# Side chains at a minibinder interface with CE139_04155

The starting design is an 84-residue minibinder that lays two helices against the Pseudomonas UPF0125 protein CE139_04155. All structures and binding outcomes here are model predictions, not experimental measurements.

Target sequence: MAERLAIEIALALPERQWLLSLELEEGATAEQAVLASGLLDQLTSEQRDGYRIGIFGKLVAKPDERKLLEGDRVEIYRPLLADPKESRKRRAERARAITGP

Starting binder: SIEDIEEMYILYQAATIRFYITYIKLRKKIMKKKGGKKESKKAMKMLDRLLELLQKASKKMTEIFEELLKAEEEEERRRKEEEN

Folding the sequences together gives this model.
Amino acid sequence: MAERLAIEIALALPERQWLLSLELEEGATAEQAVLASGLLDQLTSEQRDGYRIGIFGKLVAKPDERKLLEGDRVEIYRPLLADPKESRKRRAERARAITGP
Amino acid sequence: SIEDIEEMYILYQAATIRFYITYIKLRKKIMKKKGGKKESKKAMKMLDRLLELLQKASKKMTEIFEELLKAEEEEERRRKEEEN
């Protein structure tokens, strides 16, 4: 039987903090929870290109693959953006890295 | 390294989230105390002062993290120039 998961989503900006509650279907990923929360609307477009996701304070390596558990608190972390062009270059170089021969 | 600076910034944000969650829980407990008297008002006012201080510090912290990242990016650029 498919069960509903009770999940929390958190974001902290300097001036404001959010803690939202969501119900998601069993099998939902950390990325899906973030998208469903609507909290990415609080970020700039550049921040949305580089945000990271954590669960209970620990970074999630692959948020699009990390399936959630009942009671998980998903956390959205802003990227640090000193030079947007350099950050975009760095991400593009990483994306082009292909496993060897 | 840039990765270390970014990791510190993530840890800072996680700590801020933990603080906020605890602030919410503690504020609710104070409100549930059946008094609503001077003692509860004073406690909530002190908690709200702590959150305000955290928010002000968060602006300054982000500025300092950005300066650290900028400095590290310049150092990387300098090293690459030395390779040419």

Helix 1 of the binder lies across the target's strands. Its I10, A14, I17, I21 and I24 cover a surface running from target L59 and Y77 to A10 and L19, while its Y9 and Q13 hydrogen-bond to target R78. Helix 2 follows the target's loops, with Q55 and S58 against target P14, and F65 and L69 against target L80. Binder E73 forms a salt bridge with target R90.

Each candidate makes substitutions in the running best, initially the starting design, and is compared with it.

## T16F+E66Q

Predicted binding improves with T16F+E66Q. In helix 1, T16 touches target A12, and the larger F16 reaches target Q17 as well. In helix 2, E66 only grazes the target's L80–A82 loop, whereas Q66 hydrogen-bonds to the backbone of L81. Unlike glutamate, glutamine can donate a hydrogen bond as well as accept one.

Binder I17 also gains contact with target L11 and Y77, while binder Q55 loses a hydrogen bond to the backbone of target E15. Either substitution could account for the gain, and both are carried into the new running best.

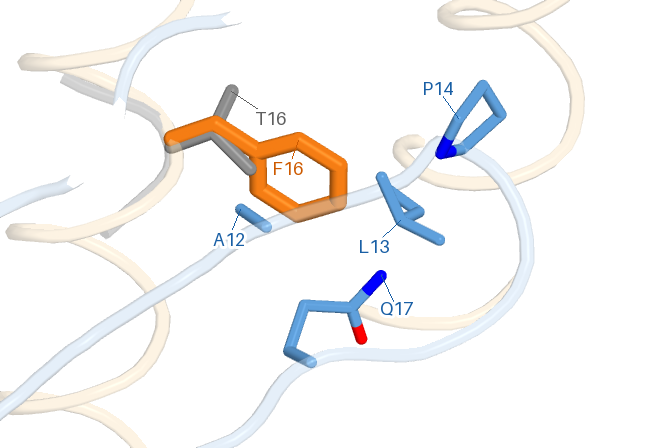
T16F near target A12, L13, P14 and Q17, with the old side chain gray, the new one orange and the target's residues blue. Each close-up shows one of several predicted models, with close polar atoms joined by dashes; the text counts only contacts that most of the models share.

## Q13D

Q13D sharply reduces predicted binding. Binder Q13, in helix 1, rests against target Y77 and R78 and hydrogen-bonds to both the backbone and side chain of R78. D13 keeps a backbone bond and forms a salt bridge with R78, but loses the packing. Aspartate is shorter and costlier to remove from water, so the charge pair probably cannot repay the lost fit. Q13 stays.

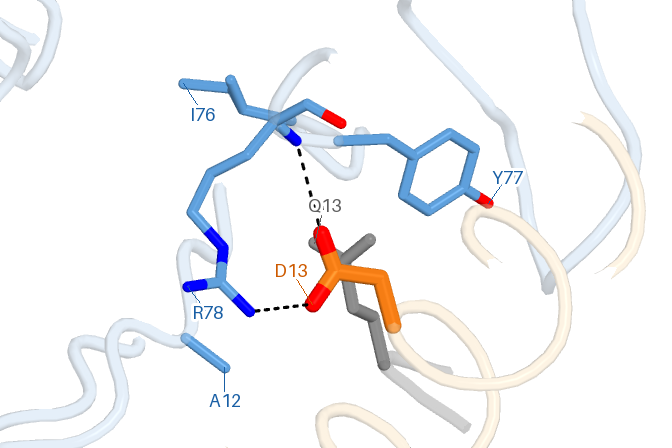
Q13D near target A12, I76, Y77 and R78.

## Q13R

With Q13R, predicted binding falls steeply. Binder R13 still reaches target Y77, but it loses the hydrogen bonds to target R78 and puts a positive charge beside that arginine. Since both charged replacements fare badly, the site appears to favor glutamine's combination of length and neutral hydrogen bonding. The running best keeps it.

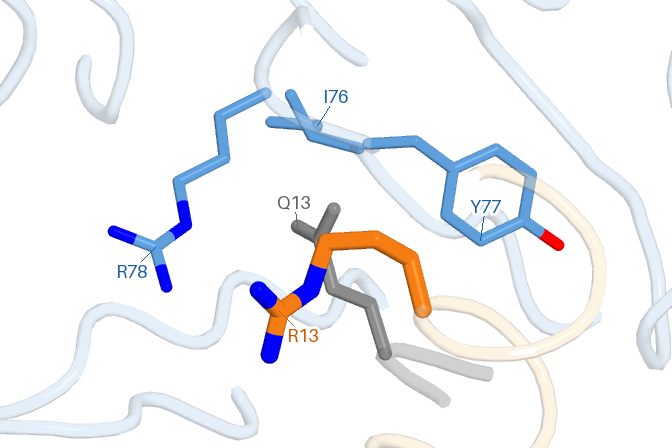
Q13R near target I76, Y77 and R78.

## S58M+K70I

S58M+K70I leaves predicted binding essentially unchanged. Both positions are in helix 2. S58 touches target P14, and M58 extends to target A12 and L13. I70 settles against target A82, which K70 only brushes. Meanwhile, binder Q13 loses its hydrogen bond to the side chain of target R78, which may offset the added nonpolar contact. Neither substitution is kept.

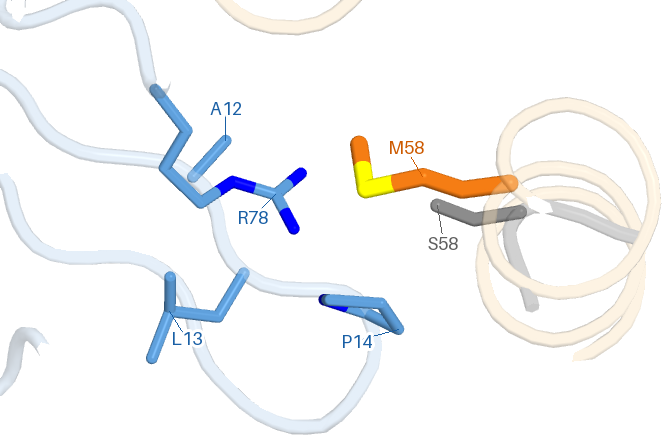
S58M near target A12, L13, P14 and R78, with the old binder superimposed on the new pose.

## F16G+K59L

The pair F16G+K59L reduces predicted binding. Glycine gives up the contacts of binder F16 with target A12 and Q17, and it generally destabilizes helices. In helix 2, leucine lies against target P14 and E15 as K59 does, but cannot form the salt bridge with E15. Either loss could matter, and the pair is discarded.

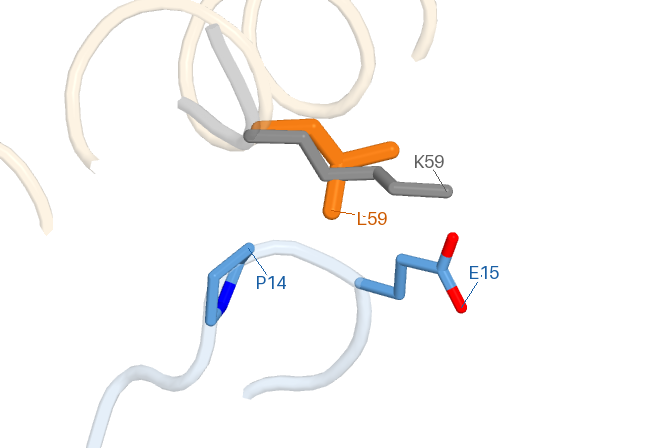
K59L near target P14 and E15.

## I10L+F16L

Predicted binding is reduced by I10L+F16L. Binder L10 meets the same target residues as I10, namely R52, L59 and Y77. Binder L16 keeps target A12 but no longer reaches Q17. The missing aromatic ring is a plausible cause, although the altered branching at position 10 could also contribute. The running best stands.

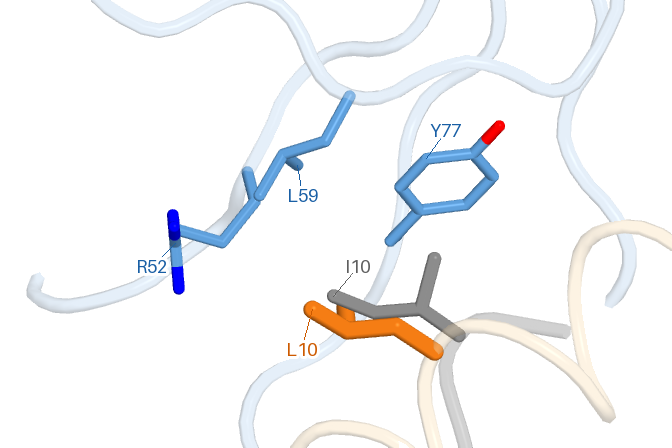
I10L near target R52, L59 and Y77.

## K59R

K59R makes no appreciable difference to predicted binding. Binder R59 preserves the contact with target P14 and the salt bridge with target E15, though it packs less against E15. The two long, positive side chains seem interchangeable here, and K59 remains.

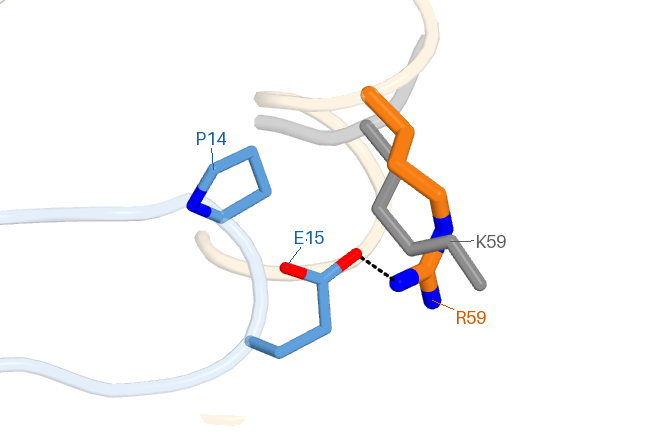
K59R near target P14 and E15.

## L69W

After L69W, predicted binding is about the same. Tryptophan in helix 2 touches target L80 and A82, just as leucine does. Elsewhere, binder Q66 gains contact with target L80 and binder K59 loses its salt bridge. The larger ring finds no new partner, which may explain why it adds nothing. L69 is retained.

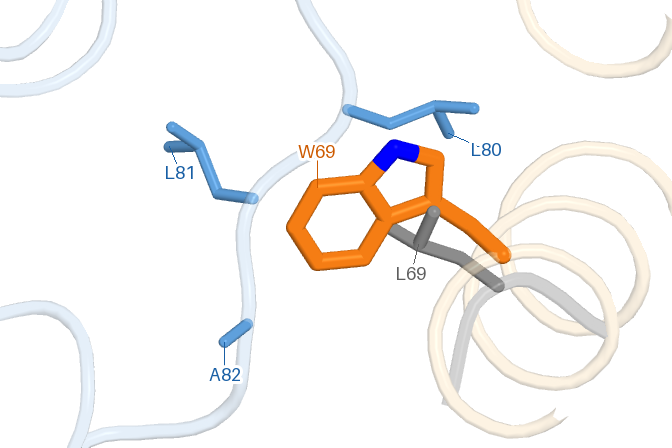
L69W near target L80, L81 and A82.

## I10D+I17M

I10D+I17M brings a large reduction in predicted binding. Binder D10 trades the packing against target R52, L59 and Y77 for a salt bridge with R52. Binder M17 keeps the partners of I17: target A10, L11, A12, E75 and Y77. A charge on the nonpolar patch at position 10 is the likelier cause, but methionine's flexibility may carry its own cost. Both isoleucines stay.

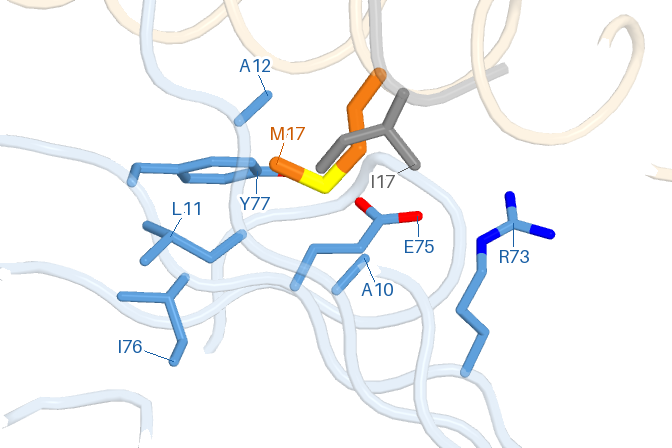
I17M near target A10, L11, A12, R73, E75, I76 and Y77.

## F65Y

Predicted binding holds steady with F65Y. Either ring lies against target L80 from helix 2, and the added hydroxyl finds no target partner. Binder I17 loses contact with target L11, and binder K59 its salt bridge with target E15, without evident cost. F65 is kept.

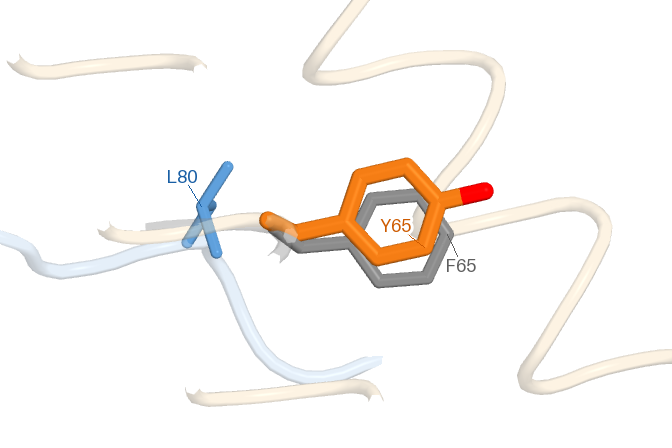
F65Y near target L80.

## T62E

The single substitution T62E improves predicted binding. In helix 2, T62 scarcely reaches target R78. The longer glutamate forms a salt bridge with it and also rests against target P14. Binder L69 gains contact with target L81, while binder K59 loses its contact with P14 and its salt bridge with E15.

The contrast with Q13D is useful, because both place an acid beside target R78. E62 probably helps because it adds the charge pair from an underused position, leaving the interactions of Q13 intact. This candidate becomes the running best.

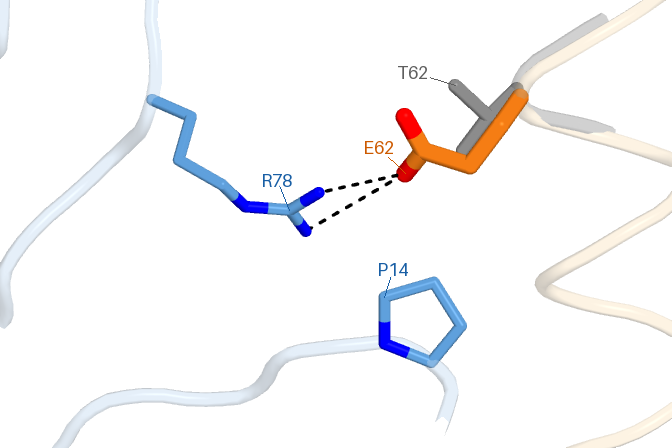
T62E near target P14 and R78.

## Q55R+S58A

With Q55R+S58A, predicted binding is unchanged. Binder R55, like Q55, touches target P14 and hydrogen-bonds to target Q17. Binder A58 keeps the contact with P14, suggesting that the serine hydroxyl is dispensable. The pair is not carried forward.

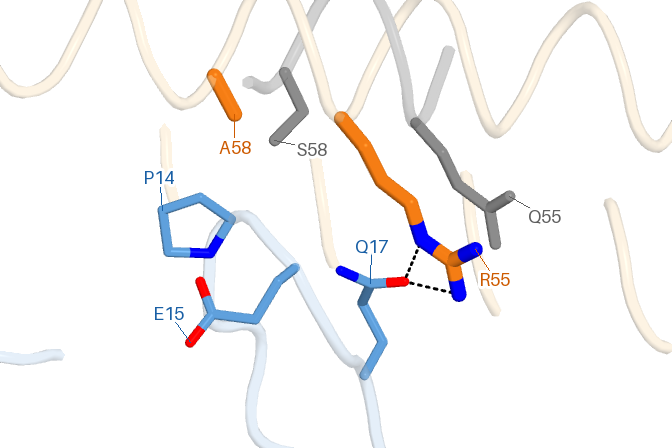
Q55R and S58A near target P14, E15 and Q17.

## F65Y with E62 present

Made in the running best that contains E62, F65Y again leaves predicted binding level. The ring still meets target L80. Binder L69 loses contact with target L81, and binder R18 comes close to the like-charged target R73, with no clear net effect. F65 remains.

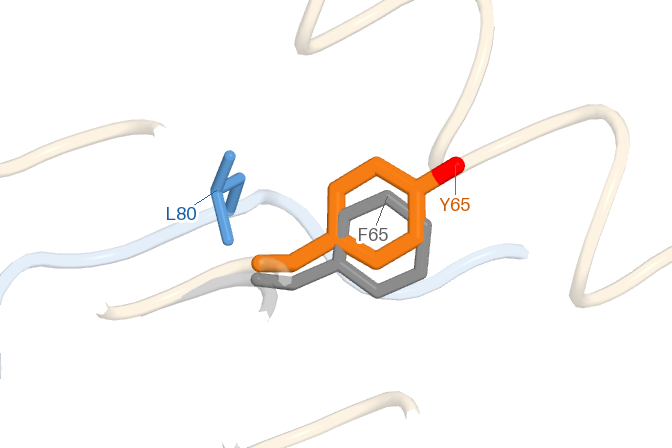
F65Y near target L80.

## Q55L

Q55L lowers predicted binding. Leucine cannot make the hydrogen bond from binder position 55 to target Q17, and it only skims target P14. Helix 1 loses contacts too, between its I17 and target L11 and A12, and between its Y20 and target W18. Since arginine is tolerated, the position seems to need a polar tip with enough reach. Q55 stays.

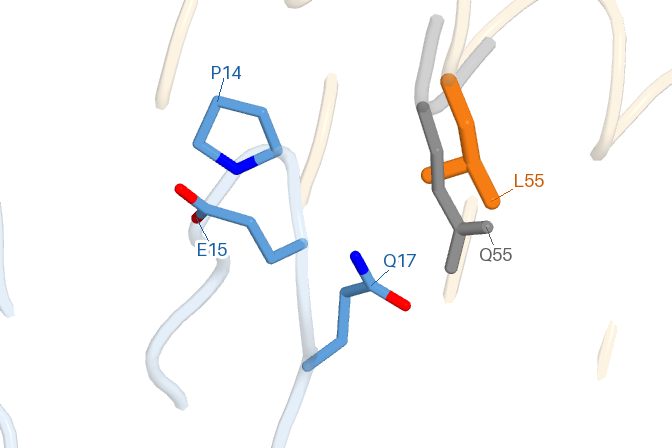
Q55L near target P14, E15 and Q17.

## I5W

Predicted binding barely moves with I5W. Near the start of helix 1, both side chains have only glancing contact with target L80. New contacts appear between binder E6 and target L80, and between binder Q66 and target D83, but bring no clear benefit. Position 5 appears too peripheral for added bulk to help, and I5 is kept.

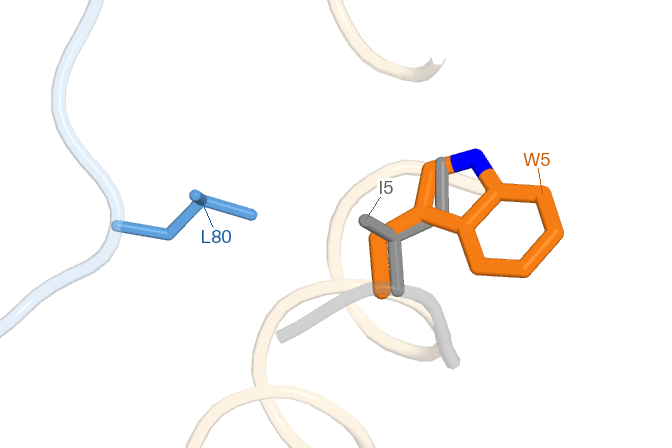
I5W near target L80.

## F16K+I17K

F16K+I17K greatly reduces predicted binding. Binder K16 keeps target A12 and hydrogen-bonds to the backbone of target L13, but loses Q17 and sits near the positive R78. Binder K17 bonds to the backbone of target I76 but loses Y77. The new hydrogen bonds probably cannot pay for bringing charges onto a largely nonpolar surface. The blame cannot be divided between the lysines, and neither is kept.

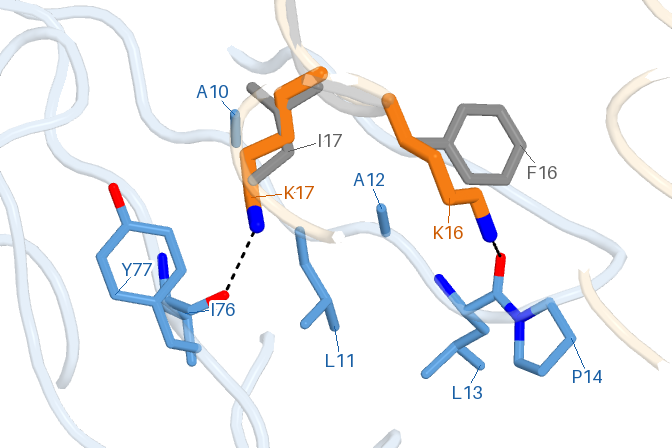
F16K and I17K near target A10, L11, A12, L13, P14, I76 and Y77.

## Q55E

For Q55E, predicted binding is unchanged. Binder E55 keeps the contact with target P14 and the hydrogen bond to target Q17. Glutamine, arginine and glutamate all make this bond and leucine does not, so hydrogen bonding appears to matter more here than charge. The running best retains Q55.

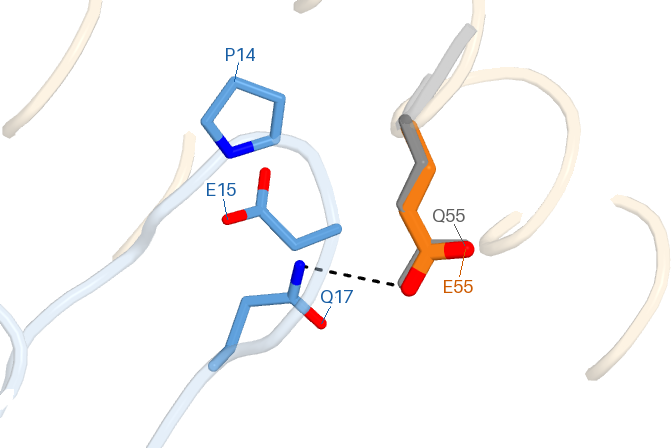
Q55E near target P14, E15 and Q17.

## The resulting design

The overall best is T16F+T62E+E66Q. Its predicted binding is improved over the start, and its interface is modelled with confidence.

Final binder: SIEDIEEMYILYQAAFIRFYITYIKLRKKIMKKKGGKKESKKAMKMLDRLLELLQKASKKMEEIFQELLKAEEEEERRRKEEEN

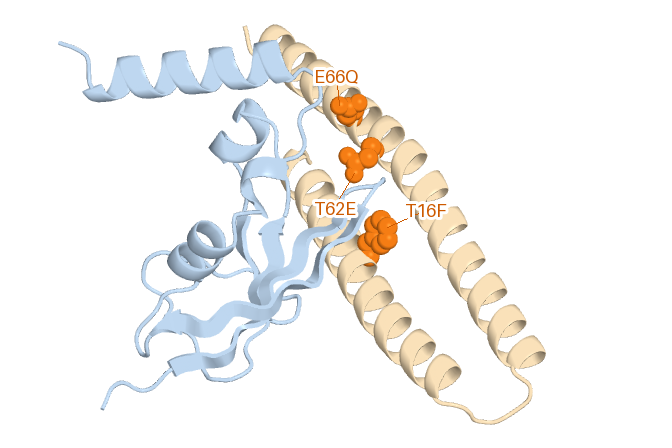
The final complex, with the target pale blue, the binder pale orange and the side chains that differ from the start as orange spheres.

## What this target wants from a binder

The predictions favor a largely nonpolar helix 1 face on the target's strands, with binder I10 against target L59 and Y77, I17 spanning target A10–A12 and Y77, and an aromatic F16 against target A12 and Q17. The evidence for these positions comes from paired substitutions, so their individual shares remain uncertain.

Target R78 is the polar focus. The predictions favor a neutral glutamine at binder position 13, hydrogen-bonding to its backbone and side chain, and a glutamate reaching it from position 62. They also favor a long polar side chain at position 55 to bond with target Q17. Binder Q66 bonds to the backbone of target L81, though its separate value is untested, and binder F65 and L69 supply nonpolar cover for target L80.

Extra bulk at binder positions 5, 58, 65, 69 and 70 brings no predicted gain in these candidates. The changes to avoid are charges at positions 10, 13, 16 and 17, a smaller side chain at 16, and a nonpolar one at 55. On this surface, the predictions favor a new salt bridge when it leaves the central packing and hydrogen bonds in place.